# Mutating a nanobody against an ABM domain-containing protein

The target was an ABM domain-containing protein from Pseudomonadota: MPYVKIMATLLAKPGKAEELETLLFAMAPDCRMEPGNLRWDVWRDQAKADRYILDELYIDNAAAAAHRATPHFKNYLSRIHDLAERTAFVLDPVLVANKNG

The starting binder was a nanobody of 117 residues: QLQLVESGGGLVQAGGSLRLSCTASGSTFKMGWFRQGPGKEREFVAVITVGTDSTYYVDSVKGRFTISRDNAKNTLYLQMNSLKSEDTAVYYCAAIGASGYSLFDYWGKGTRVTVSS

The predicted pose of the binder on its target:
């Protein structure tokens, strides 16, 4: 049973990078505490310091849907568009080394 | 190195119950159960987040299986009720280590459950 990958790009709006980081750092523990979450990491583009990449992994699609129903996700979604240009991808595995852990 | 030791498997009639146990030798962030039936790939069954005791189950076992944990004994449980022949499998205990940054990297050797008609 394949895990579900979500990747998101977050390009901070001018002057908003610090507030964006604060939001992301505050929500990370809550995301990781979701029983269906396997990974929730923030990466920064080496070439463009105001671009962040979320690297998320969930046990299955239902776990990813449960994530979107959480209070911390709803809070994030309510604030993110004022802070960043967001694009998110829900991804199937094509070639991954470890499907089930 | 974190070690996981399962016990409690056996032969049980359909409709019956069984409780699996898994003792962890060290700290964990999440613990769960996976199973592998004859001729099938290993599949997720249930997971619990240590500390909050938040749980998540595959649909096919909801209402029949309960995952729980005794923090003092560092022991994970799976109470399996209303067992069906489809539940026949080797059940594996798995864990995400205390760092919380990795997948299920720690696995027990498994305990066999056979459900007879």

Numbering runs sequentially along each chain and follows no antibody scheme. All structures and outcomes here were computed, so "above" and "below" refer to predicted interface quality, not measured affinity.

The site centred on the target's stretch from Arg32 to Arg39, which runs from a helix through a loop into a strand, together with the nearby segment from Leu57 to Ala63. In the starting model, binder Phe29 lay against target Arg32 and Met33, and binder Lys30 hydrogen-bonded to the target backbone. Binder Val47, Ser54 and Tyr56 gathered around target Pro35, while binder Phe44, Leu103 and Phe104 met target Ile59, Leu57 and Leu38, respectively.

Each candidate was made from the best design so far, called the parent, and compared with it.

## 1. Phenylalanine 104 to methionine

Changing phenylalanine 104 to methionine gave a candidate that scored far below the parent. The ring, in the nanobody's CDR3 loop, had rested against target Leu38, and with methionine the binder could not be placed reliably. Methionine is also hydrophobic, so the flat, rigid shape of the ring may have been what mattered. Phe104 stayed.

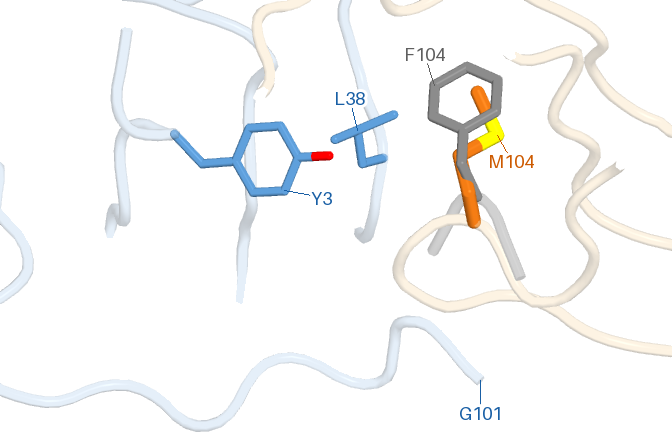
Phenylalanine 104 to methionine, with the old side chain in gray, the new one in orange, and target Tyr3, Leu38 and Gly101 in blue. In every panel, a dashed line is a polar contact in that particular model; the text follows the consensus of the predictions, so the two can differ.

## 2. Tyrosine 101 to tryptophan and leucine 103 to threonine

With tyrosine 101 changed to tryptophan and leucine 103 to threonine, the candidate scored about level with the parent. Binder Tyr101 had only grazed target Arg32 and Asp41, and tryptophan found no consistent partner. Threonine exchanged the leucine's contact with target Leu57 for glancing ones with Leu38, Arg39 and Leu57. Neither original side chain seemed essential in this parent, and neither mutation was kept.

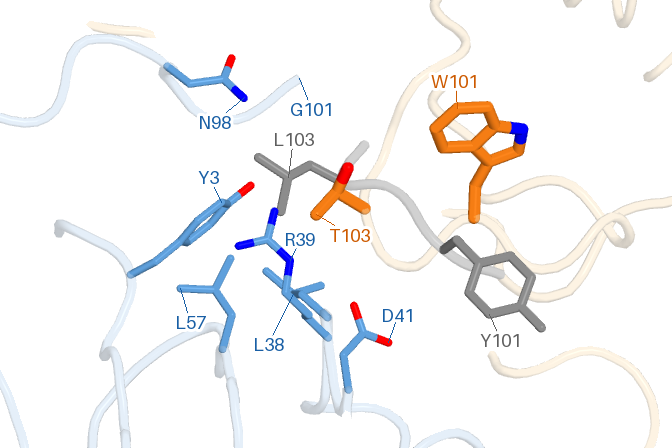
Leucine 103 to threonine and tyrosine 101 to tryptophan, shown with target residues including Leu38, Arg39, Asp41 and Leu57.

## 3. Aspartate 53 to glycine

The mutation of aspartate 53 to glycine scored above the parent. Neither residue made lasting contact with the target, so the contacts did not explain the gain. Glycine may have eased a turn in CDR2, or removing the charge may have helped. This candidate became the parent.

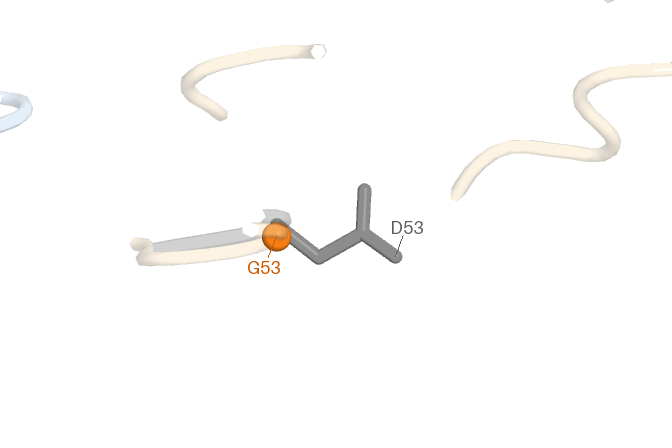
Aspartate 53 to glycine, with no target residue near enough to be drawn.

## 4. Aspartate 105 to proline

Mutating aspartate 105 to proline put the candidate far below the parent. The aspartate had merely brushed target Lys99, yet the mutant had no dependable position on the target. Proline restricts the backbone and removes an amide hydrogen, so it may have distorted CDR3 beside binder Phe104. The aspartate was retained.

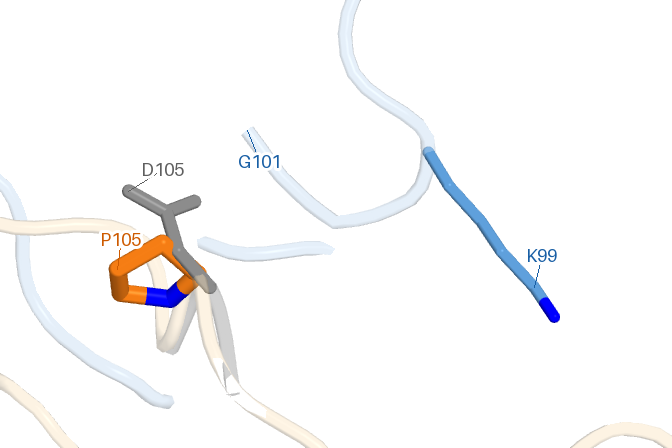
Aspartate 105 to proline, beside target Lys99 and Gly101.

## 5. Alanine 98 to leucine and leucine 103 to proline

This candidate combined alanine 98 to leucine with leucine 103 to proline, and scored much the same as the parent. Binder position 98 had no persistent contact in either form. Pro103 preserved the contact with target Leu57 and also reached target Tyr3. CDR3 could evidently accommodate a proline here, unlike at position 105, but the pair was not carried forward.

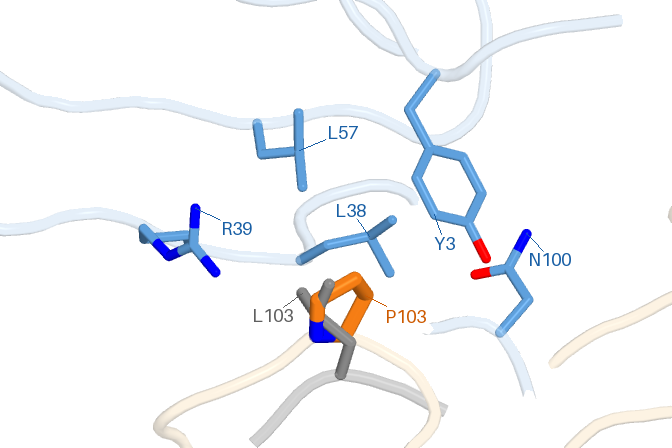
Leucine 103 to proline, among target residues including Tyr3, Leu38, Arg39 and Leu57.

## 6. Threonine 49 to valine and threonine 52 to serine

Together, threonine 49 to valine and threonine 52 to serine scored above the parent. Both threonines had leaned on target Met33, and Thr49 had also hydrogen-bonded to its backbone. Val49 gave up that bond but lay against both Met33 and Pro35 of the target. Ser52 kept only a light touch on Met33, and binder Lys30 lost its packing against Pro35.

Valine is about the size of threonine, with a methyl in place of the hydroxyl, and plausibly suited this nonpolar patch. Neither mutation was tested alone, however, so the credit belonged to the pair. Both entered the parent.

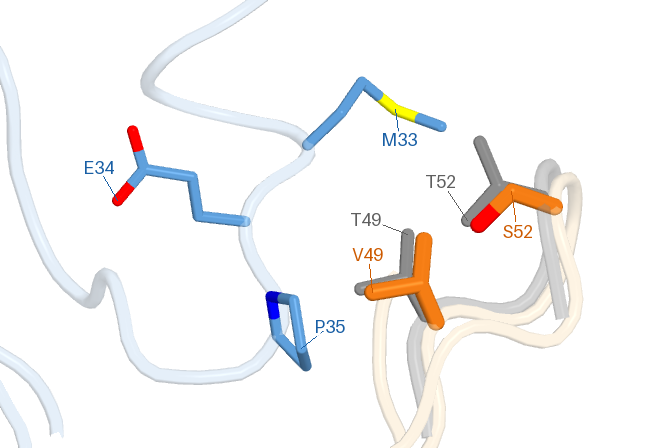
Threonine 49 to valine and threonine 52 to serine, next to target Met33, Glu34 and Pro35.

## 7. Lysine 30 to tyrosine

The candidate carrying lysine 30 to tyrosine scored far below the parent. The lysine had hydrogen-bonded to the backbone of target Arg32, Glu34 and Asn37, and without it the prediction settled on no convincing complex. An ammonium group on a flexible chain can serve several carbonyl oxygens where a helix ends, which a rigid phenol probably could not. Lys30 remained.

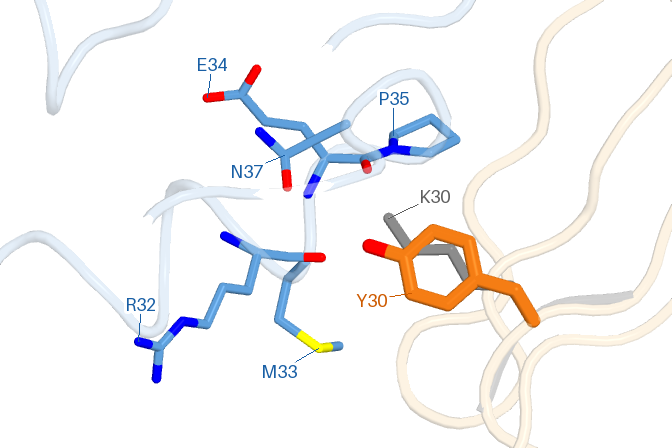
Lysine 30 to tyrosine, with the variant laid onto the parent's pose near target Arg32, Met33, Glu34, Pro35 and Asn37.

## 8. Threonine 55 to leucine

Changing threonine 55 to leucine left the score essentially where it was. Both residues only skimmed target Pro35, suggesting that the extra hydrophobic surface found little to cover. The parent was unchanged.

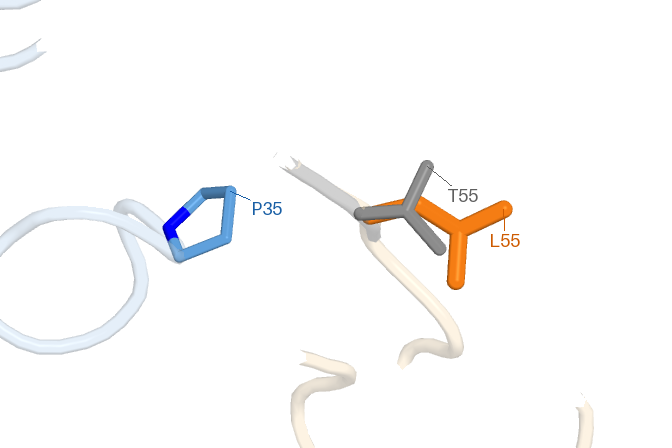
Threonine 55 to leucine, near target Pro35.

## 9. Phenylalanine 29 to isoleucine and threonine 55 to valine

Pairing phenylalanine 29 to isoleucine with threonine 55 to valine brought the score below the parent's. Phe29 had covered target Arg32 and Met33, whereas isoleucine held no regular contact. Val55 stayed at the fringe of target Pro35, as threonine had. Aromatic rings sit well against arginine and methionine, so losing the ring was the likelier cause, although it was not isolated. Both mutations were dropped.

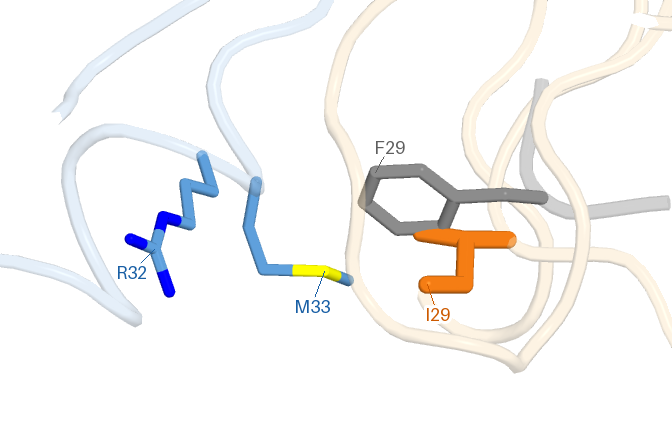
Phenylalanine 29 to isoleucine, beside target Arg32 and Met33.

## 10. Valine 49 to phenylalanine

Valine 49 to phenylalanine scored far below the parent. Valine had fitted against target Met33 and Pro35, but the mutant yielded no trustworthy binding geometry. Since both threonine and valine had been accommodated here, the ring was probably too large for the space. Val49 was kept.

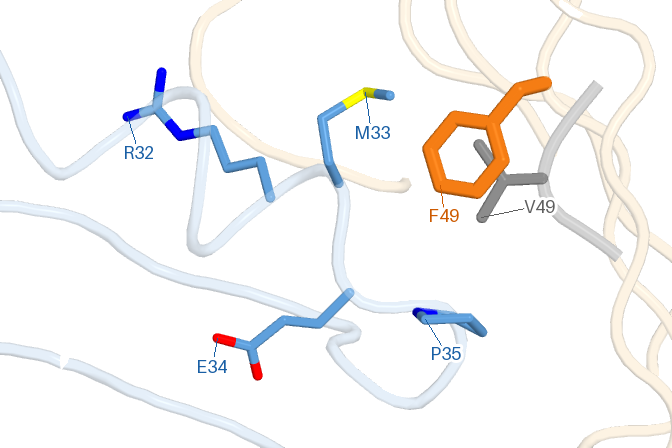
Valine 49 to phenylalanine, shown with target Arg32, Met33, Glu34 and Pro35.

## 11. Valine 47 to phenylalanine and serine 52 to tryptophan

When valine 47 went to phenylalanine and serine 52 to tryptophan, the score fell far below the parent's. Val47 had bridged target Pro35 and Ile59, and Ser52 had sat at the edge of target Met33. The double mutant could not be positioned with any certainty. Crowding was a reasonable explanation, but either large ring, or both, could have caused it. Neither was adopted.

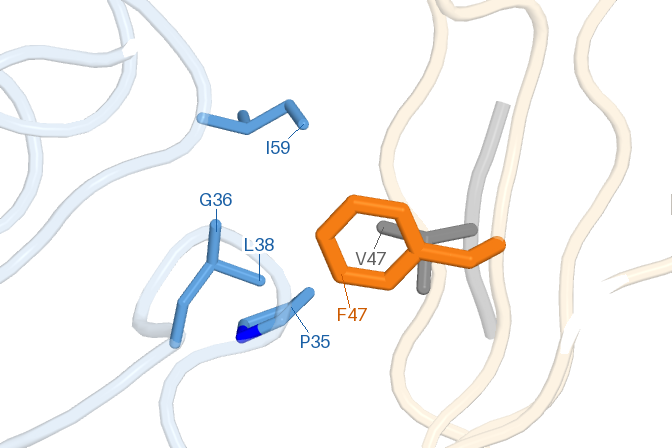
Valine 47 to phenylalanine, with target Pro35, Gly36, Leu38 and Ile59.

## 12. Tyrosine 56 to lysine

Mutating tyrosine 56 to lysine gave a score below the parent's. The tyrosine had spread across target Pro35, Ile59, Asp60, Ala62 and Ala63, hydrogen-bonding to Asp60 and the backbone of Ala63. Lysine formed a salt bridge with Asp60 and still met Pro35, Ile59 and Ala63, but lost Ala62 and the backbone bond. Elsewhere, binder Tyr101 lost the packing it had in the parent against target Arg32. The charge pair apparently did not repay the loss of a broad ring with a well-placed hydroxyl, and Tyr56 stayed.

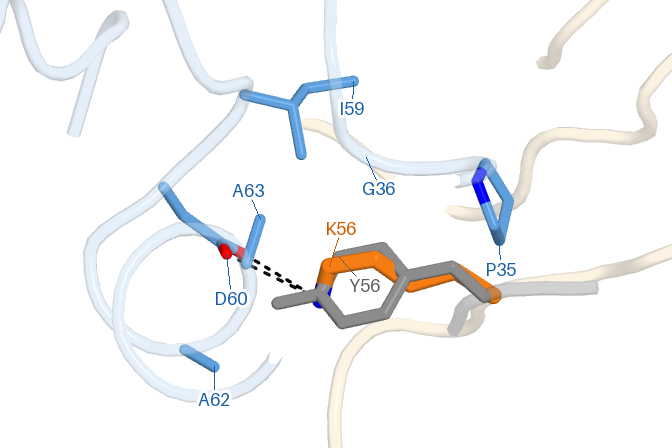
Tyrosine 56 to lysine, among target residues including Pro35, Ile59, Asp60, Ala62 and Ala63.

## 13. Serine 54 to phenylalanine and tyrosine 101 to arginine

The combination of serine 54 to phenylalanine and tyrosine 101 to arginine scored below the parent. Binder position 54 met target Pro35 with either side chain. In this parent, binder Tyr101 was much more engaged than at the start, lying against target Arg32, Arg39, Trp40 and Asp41 and hydrogen-bonding to Arg32 and the backbone of Trp40. Arginine maintained none of this, perhaps because the target's arginines repelled it. A cost from Phe54 could not be excluded, and both mutations were discarded.

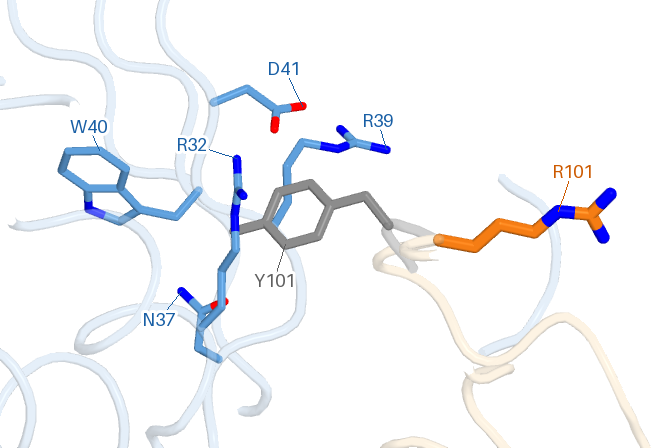
Tyrosine 101 to arginine, near target Arg32, Asn37, Arg39, Trp40 and Asp41.

## 14. Leucine 103 to isoleucine

Leucine 103 to isoleucine scored on a par with the parent. The leucine had been resting on target Leu38 in this model, and isoleucine instead met target Tyr3 and Asn98. As in the candidates with threonine and proline here, the contacts shifted with little consequence, suggesting a permissive position. Leucine was retained.

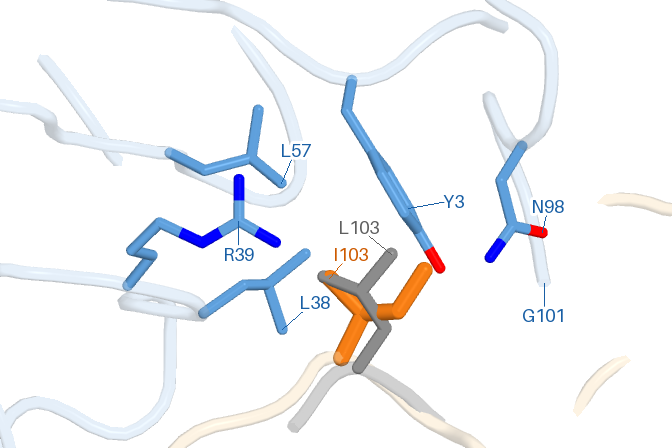
Leucine 103 to isoleucine, with target residues including Tyr3, Leu38, Leu57 and Asn98.

## 15. Serine 102 to glycine

Changing serine 102 to glycine lifted the candidate above the parent. Both residues made only marginal contact with target Leu38, so no new interaction at this position accounted for the result. Greater backbone freedom may have helped the neighbouring CDR3 residues settle against the target. Gly102 was carried forward.

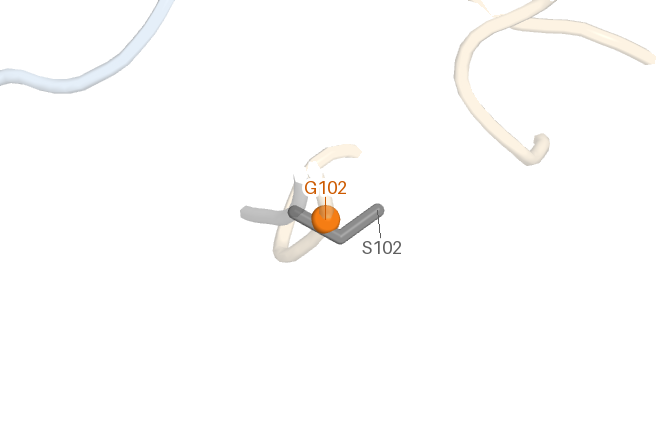
Serine 102 to glycine, with no target residue close enough to appear.

## 16. Glycine 100 to arginine

With glycine 100 mutated to arginine, the candidate scored about even with the parent. Glycine had had no stable partner, while the arginine made a hydrogen bond through its own backbone to target Arg32. That added bond brought no clear benefit, and the mutation was not kept.

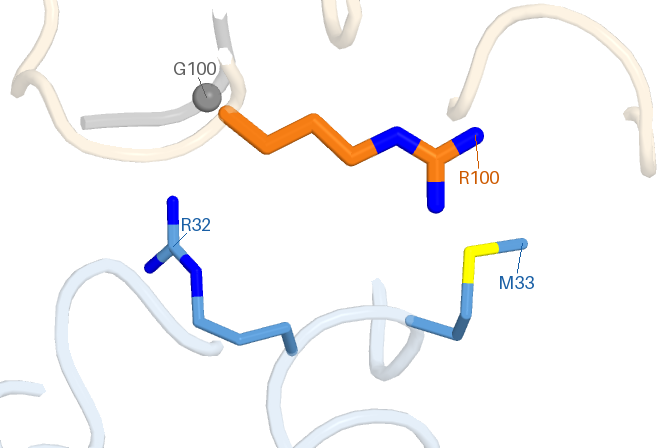
Glycine 100 to arginine, beside target Arg32 and Met33.

## The final design and what the target wanted

The best design overall was candidate 15: QLQLVESGGGLVQAGGSLRLSCTASGSTFKMGWFRQGPGKEREFVAVIVVGSGSTYYVDSVKGRFTISRDNAKNTLYLQMNSLKSEDTAVYYCAAIGASGYGLFDYWGKGTRVTVSS

It carried threonine 49 to valine, threonine 52 to serine, aspartate 53 to glycine and serine 102 to glycine. It scored far above the starting nanobody, and its interface was predicted with confidence.

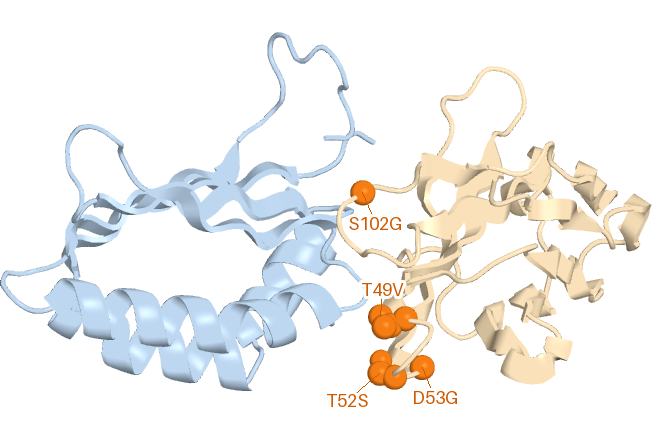
The whole final complex, with the target in pale blue, the binder in pale orange, and side chains that differ from the start as orange spheres.

The predictions favored a lysine at binder position 30, bonded to the backbone of target Arg32, Glu34 and Asn37, supported by aromatic residues. These were Tyr56 across target Pro35 and the Ile59 to Ala63 segment, Phe104 on target Leu38 and, on less direct evidence, Phe29 against target Arg32 and Met33. Compact side chains lay between them, with binder Val47, Val49 and Ser54 around target Pro35. Binder Phe44 met target Ile59 but was never varied.

At the margins, the predictions favored glycine at binder positions 53 and 102 and tolerated several side chains at 103. They argued against replacing the binder's Lys30, Tyr56 or Phe104, against proline at 105 and against a bulky ring at 49. Large aromatics at 47 and 52, and phenylalanine at 54 with arginine at 101, were also disfavored, though only as pairs.